Designing a nanobody against Thalassotalea cytidine deaminase

The surface covered by this nanobody is mainly a helix near the N-terminus of Thalassotalea cytidine deaminase, together with a short stretch of neighboring strand. It mixes small and nonpolar side chains with charged and polar ones.

Target sequence: MENIDALVSAAKVAYKNAYAPYSQFQVGASLMTKDQQIFNGCNVENASYGLGVCAERNCIANAVVMGNQTFEHLVVYTEQEKLTPPCGACRQVIAEFMPEDGKVTSVNHLNQQKHWSVADLLPDAFLSKDLI

Starting nanobody sequence: EVKLVESGGGLVQPGGSLRLSCAASGSTLTFLLMGWYRQTPGKQRDLVADITNTESTMYGDSVKGRFTISRDNTKNTVYLQMNSLKPEDTAVYYCYGLTGVFRFYWGQGTQVTVSS

Modelled complex:
Amino acid sequence: MENIDALVSAAKVAYKNAYAPYSQFQVGASLMTKDQQIFNGCNVENASYGLGVCAERNCIANAVVMGNQTFEHLVVYTEQEKLTPPCGACRQVIAEFMPEDGKVTSVNHLNQQKHWSVADLLPDAFLSKDLI
Amino acid sequence: EVKLVESGGGLVQPGGSLRLSCAASGSTLTFLLMGWYRQTPGKQRDLVADITNTESTMYGDSVKGRFTISRDNTKNTVYLQMNSLKPEDTAVYYCYGLTGVFRFYWGQGTQVTVSS
């Protein structure tokens, strides 16, 4: 069993359940912890634009609720041909919980994939160490 | 031990139809997603179709309108009705599934051959 197949499938399930009536743009995400547990999440929009929550942040929140705070791989699933990285706000949240060598993968409905490290996504991330 | 077992493959003429089945055995686990990929020699696996436990479906572009996926949740079985078959549909068709505990399984594959 390949870990990437499980992650992609979990993100796809979340994608299909996304609540995106305003943008019509559904996103699913999944992540794997160091002990190989998988969690997923989808974007949840709101009529008040600033109240929407992206799939990556919902996925991380799900894992945190279940007692997990260290993640090694995050997958984002969309139905776009172009494979784009997470948005800036999501990158900051990802950097909070994932090591610099952690993997982030975007996957589309054509099963095309693109990979980054966390360091690639946010080379000058503001982290908790910057607060002291 | 969980197994996914495909059946229904075979040889068919262009324009013909086949119905594939894939049954999960050895598990009482709910499958959140079941579906099919296909692979021709020397090429990447292509998504054919999948379906969630709530019957939300997705189809690959090359099969939309010709193939229909369905499932029977009481039997943990997924079906693929393949109509208007073309020579380019010739491939090994692999069943796959994701359980509610996010365990992923592949079937062994079944050959579909479309030729005159």

Numbering is sequential along each chain and follows no antibody scheme. All structures and binding effects described here, however plausible, are computed rather than measured.

At the start, the nanobody's CDR3 residues Leu98, Phe102 and Phe104 cover the early part of the helix and the strand. Leu33 of CDR1 rests on target Ser9 and Val13, and Asp50 of CDR2 forms salt bridges with target Lys12 and Lys16. Each variant is made from, and compared with, the parent sequence, meaning the best design so far.

1. It seems from the prediction that S56K, when placed in the parent sequence, is favorable to binding. In CDR2, Ser56 makes a backbone hydrogen bond with target Lys16. The longer Lys56 bonds to that residue's backbone, packs against it and adds a hydrogen bond to target Asn17, while binder Leu32 settles onto target Val13. These additions probably explain the gain, and S56K is carried forward.

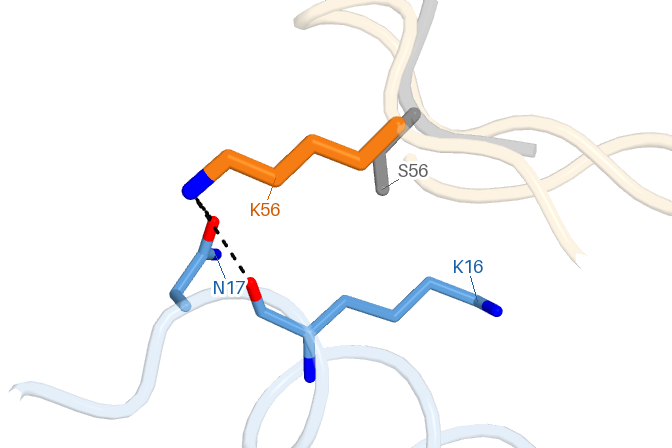
S56K beside target Lys16 and Asn17, with the old side chain in gray, the new one in orange and target residues in blue. The close-ups each come from a single predicted structure, whose polar contacts are dashed; the description keeps to bonds found in a majority of the models.

2. The L33V and F104I variant shows greatly reduced predicted binding. In the parent, Leu33 lies against target Ser9 and Val13, and Phe104 against target Asp5, Ala6 and Ser9. The variant cannot be placed reliably on the target, so its contacts are unknown. Both new side chains are smaller and branch near the backbone, which may spoil the fit, but neither can be blamed alone. Both are dropped.

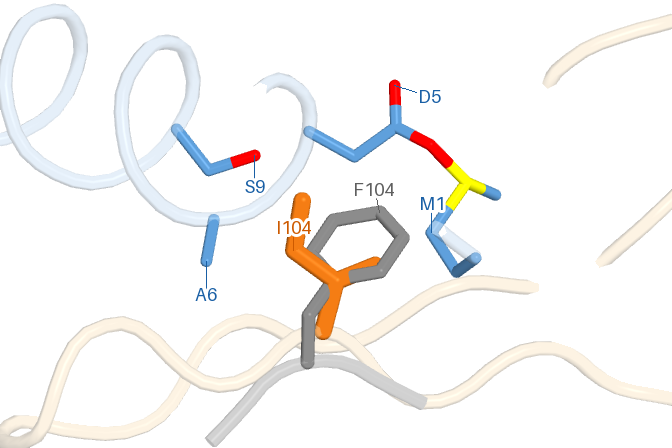
F104I overlaid on the parent's pose, with target Met1, Asp5, Ala6 and Ser9.

3. Variant F104L is predicted to be affinity-enhancing. Leu104 keeps the packing against target Asp5 and Ala6 but gives up the contact with Ser9. An aromatic ring thus appears unnecessary here. Leucine may fit the start of the helix more comfortably, although the contacts alone do not explain the gain. F104L joins the parent sequence.

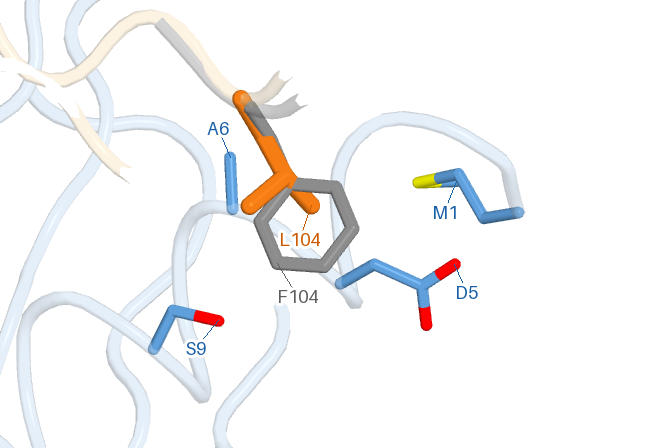
F104L with target Met1, Asp5, Ala6 and Ser9.

4. Placed in the parent sequence, L98P appears highly unfavorable to modelled binding. Leu98 covers target Ser9 and Ala10, and with proline no dependable arrangement of the complex emerges. Proline has less reach and also restricts the backbone, so it could remove packing, distort CDR3, or both. Leucine stays.

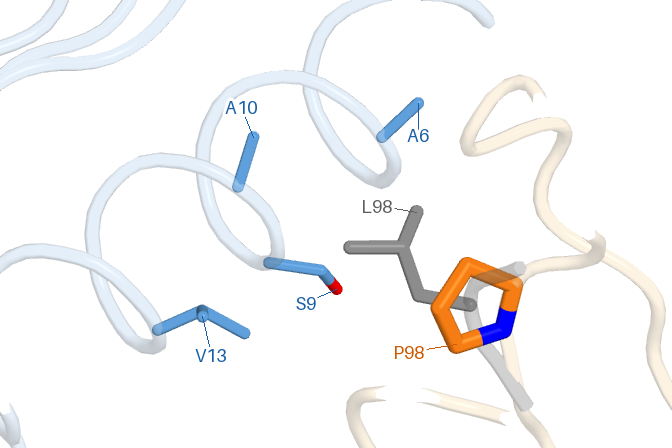
L98P overlaid on the parent's pose, with target Ala6, Ser9, Ala10 and Val13.

5. The L98T variant shows a large fall in predicted binding. Again the packing of Leu98 on target Ser9 and Ala10 gives way to an uncertain complex. Threonine lacks proline's backbone constraint, so the simpler inference from both variants is that these small target residues need a nonpolar side chain long enough to reach them. The change is discarded.

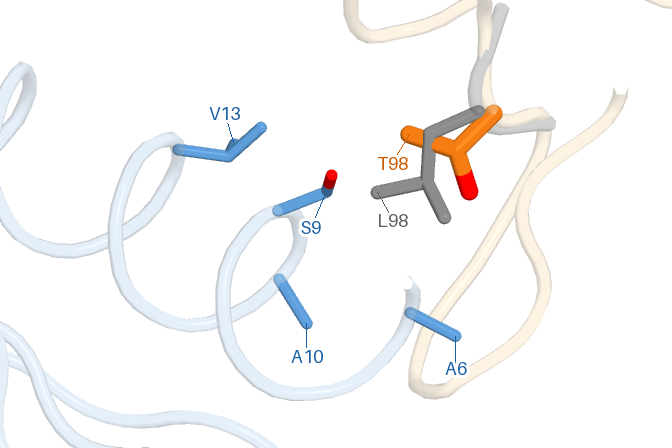
L98T overlaid on the parent's pose, with target Ala6, Ser9, Ala10 and Val13.

6. The variant combining T54N and M58G in CDR2 is computed to be affinity-enhancing. Thr54 only grazes target Asn17, whereas Asn54, with its amide group, forms a hydrogen bond to it. Met58 rests on target His109 in the parent, while Gly58 has just a marginal contact with target Lys16. Elsewhere, framework Tyr37 gains a hydrogen bond to target Lys12, and binder Lys56 loses its bonds to target Lys16 and Asn17. The interface seems to resettle, and the credit cannot be divided between the changes. Both are kept.

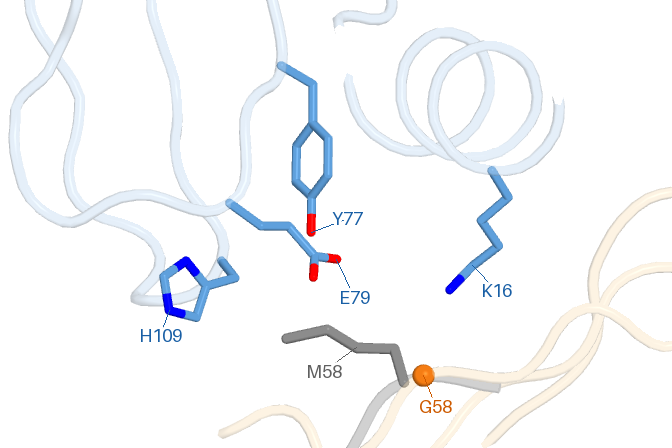
M58G with target Lys16, Tyr77, Glu79 and His109.

7. The prediction suggests that L32D is unfavorable to binding. Leu32 in CDR1 packs against target Val13, which Asp32 scarcely reaches. Valine offers a carboxylate no polar partner, so the loss likely comes from trading a hydrophobic contact for a charge that prefers water. The parent sequence is unchanged.

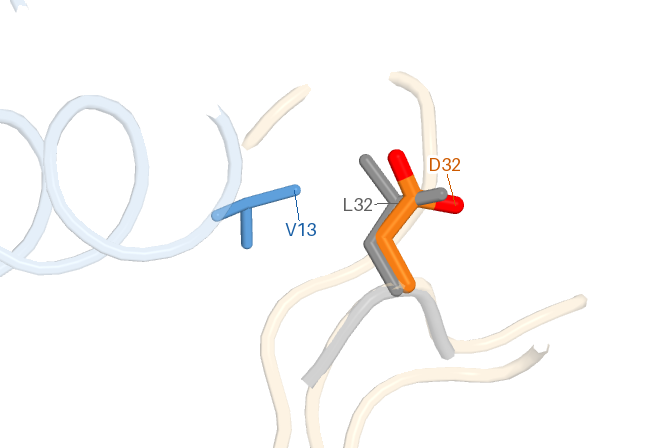
L32D with target Val13.

8. The F102M and L104I variant shows reduced binding in the model. Phe102 spans target Ala10, Ile38 and Asn40, bridging helix and strand, and Met102 loses the contact with Asn40. Ile104 meets target Asp5 and Ala6, as leucine does. The cost could lie in the lost ring or in isoleucine's different branching, and the pair does not separate them. Neither is retained.

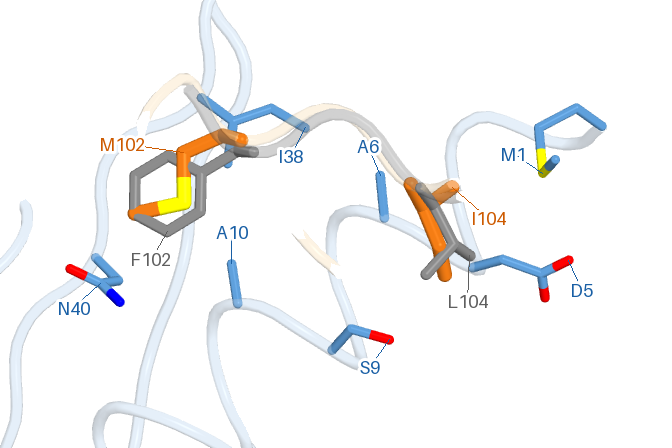
F102M and L104I with target Met1, Asp5, Ala6, Ser9, Ala10, Ile38 and Asn40.

9. The variant carrying L33I, T52N and T57D is predicted to be affinity-lowering. Binder residue 33 shifts from target Ser9 and Val13 to Lys12, Val13 and Lys16. In CDR2, Asn52 keeps threonine's packing on target Lys16 and adds a hydrogen bond to Asn17, while residue 57 still only brushes Lys16. However, a salt bridge that the parent makes between framework Arg45 and target Asp5 disappears. New contacts at one end of the helix may not repay a loss at the other. All three changes are set aside.

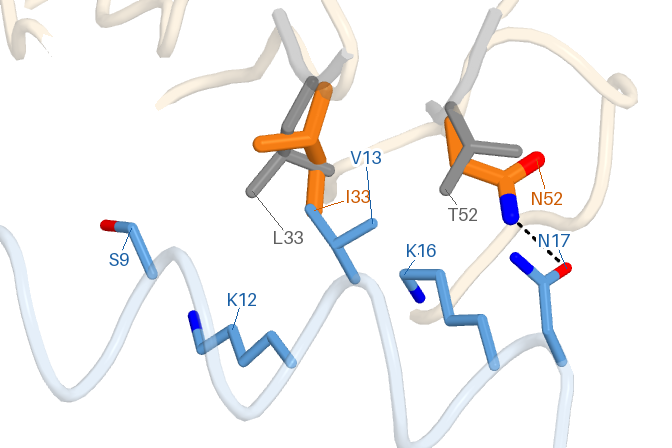
L33I and T52N with target Ser9, Lys12, Val13, Lys16 and Asn17.

10. It seems that T30R, T57V and G100E, placed together in the parent sequence, are favorable to predicted binding. Positions 30 in CDR1 and 100 in CDR3 make no lasting contact with the target before or after, and Val57, like threonine, only skims target Lys16. The contacts do not explain this result. All three changes are carried forward.

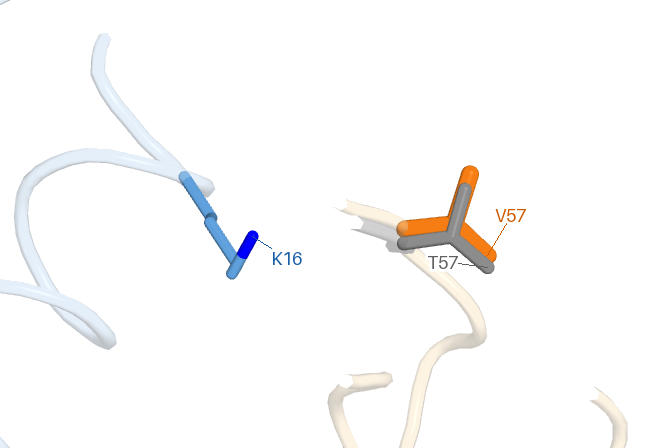
T57V with target Lys16.

11. The L32S and L33Y variant shows sharply reduced computed binding. Both parent leucines pack against target Val13. Ser32 nearly loses that contact, while Tyr33 spreads across target Ser9, Lys12 and Val13, and the salt bridge from binder Arg45 to target Asp5 is lost again. Less nonpolar cover at position 32, or displacement by the bulky ring at 33, could be responsible. The leucines remain.

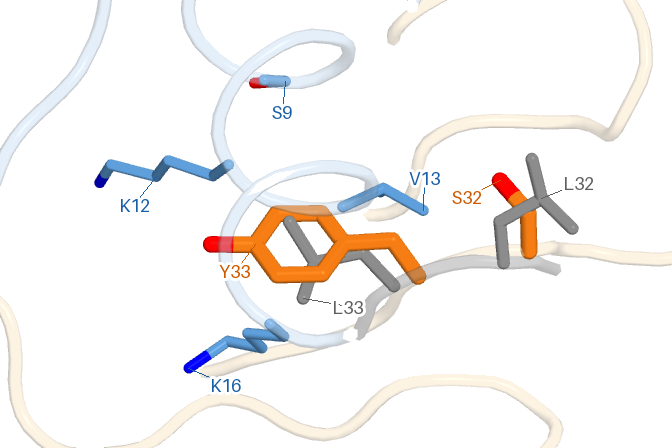
L32S and L33Y with target Ser9, Lys12, Val13 and Lys16.

12. Variant F102K is expected to be roughly affinity-preserving. Of phenylalanine's contacts with target Ala10, Ile38 and Asn40, Lys102 keeps only Ile38, while binder Leu33 regains target Ser9. Lysine's long hydrocarbon stem may partly stand in for the ring. With no clear advantage, the change is not adopted.

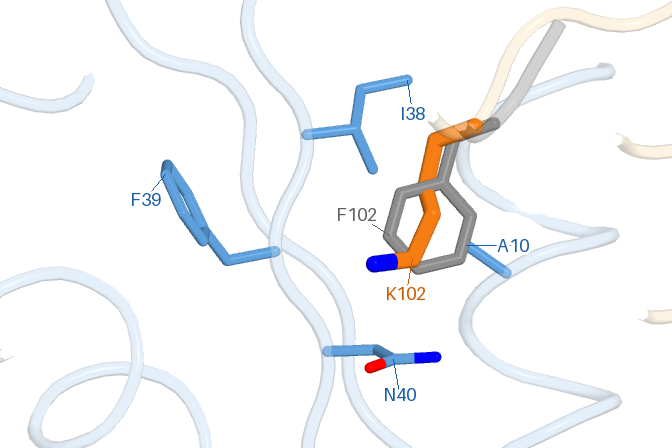
F102K with target Ala10, Ile38, Phe39 and Asn40.

13. Introduced together, G58H and F102S appear strongly unfavorable to predicted binding. In the parent, Gly58 sits at the fringe of target Lys16 and Phe102 covers target Ala10, Ile38 and Asn40. The variant has no trustworthy placement. Histidine may fit poorly where glycine sat, or serine may be too short to reach the strand. Both changes are dropped.

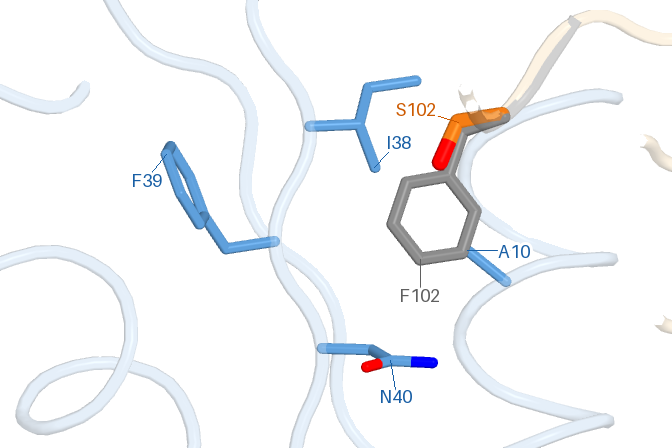
F102S overlaid on the parent's pose, with target Ala10, Ile38, Phe39 and Asn40.

14. The L98F, F102V and L104Y variant shows far weaker modelled binding. The parent's three CDR3 residues cover target Asp5, Ala6, Ser9, Ala10, Ile38 and Asn40, and the replacements leave the complex too uncertain to assign contacts. Two larger rings and a shorter valine may mismatch this surface, though no single cause is isolated. The parent sequence stands.

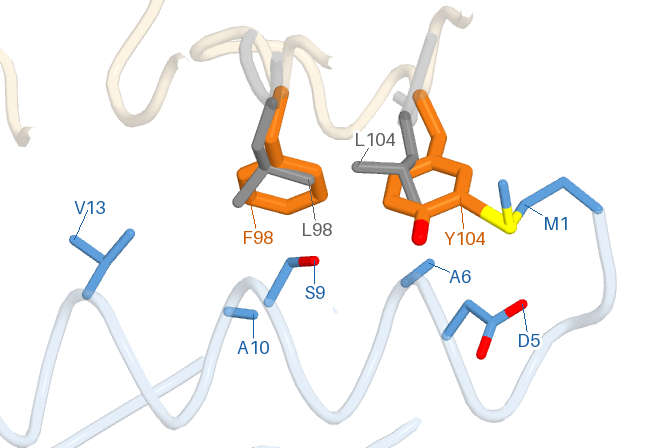
L98F and L104Y with target Met1, Asp5, Ala6, Ser9, Ala10 and Val13.

15. Variant G58R is predicted to be strongly affinity-lowering. Gly58 hardly touches target Lys16, yet arginine here leaves no well-defined complex. Because earlier parents accommodate methionine, size may not be the whole reason. A positive charge near target Lys12 and Lys16 plausibly adds repulsion. Glycine is retained.

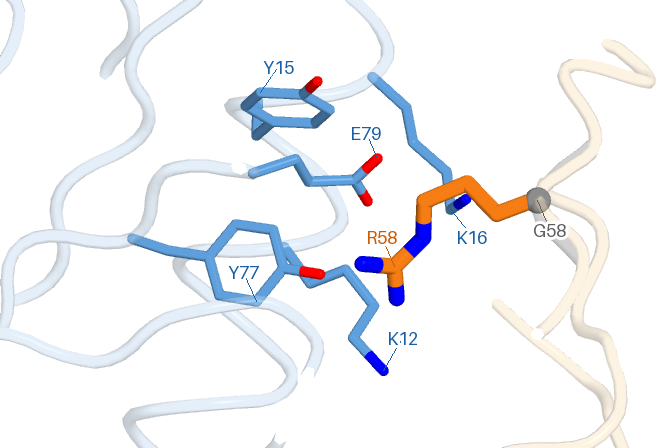
G58R overlaid on the parent's pose, with target Lys12, Tyr15, Lys16, Tyr77 and Glu79.

The best design overall is variant 10, which carries T30R, T54N, S56K, T57V, M58G, G100E and F104L. It is predicted to bind far better than the starting nanobody, with moderate confidence in the modelled interface.

Final nanobody sequence: EVKLVESGGGLVQPGGSLRLSCAASGSTLRFLLMGWYRQTPGKQRDLVADITNNEKVGYGDSVKGRFTISRDNTKNTVYLQMNSLKPEDTAVYYCYGLTEVFRLYWGQGTQVTVSS

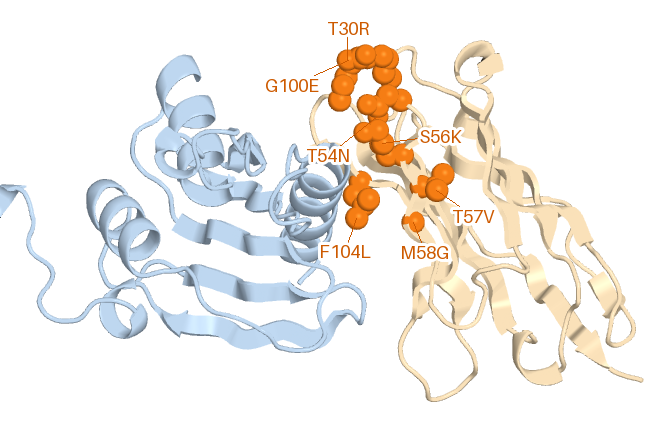
The whole final complex, with the target in pale blue, the binder in pale orange and side chains that differ from the start as orange spheres.

For this target, the predictions favor nonpolar cover along the helix, flanked by polar contacts. Leucines supply the cover: binder Leu32 and Leu33 on target Val13, Leu98 on Ser9 and Ala10, and Leu104 on Asp5 and Ala6. Binder position 102 reaches target Ile38 and accepts either phenylalanine or lysine. At one end, binder Arg45 pairs with target Asp5. At the other, binder Asp50 pairs with target Lys12 and Lys16, supported by hydrogen bonds from Tyr37 to target Lys12 and from Asn54 to target Asn17, and by Thr52 and Lys56 packing against target Lys16. Binder positions 37, 45 and 50 are never varied, so their value is inferred from contacts alone.

The predictions argue against proline or threonine at binder position 98, aspartate at 32 and arginine at 58, where the best design has glycine. More tentatively, since the evidence comes from combined changes, they also disfavor replacing Leu33, putting isoleucine at 104, or gaining local contacts at the expense of the salt bridge to target Asp5.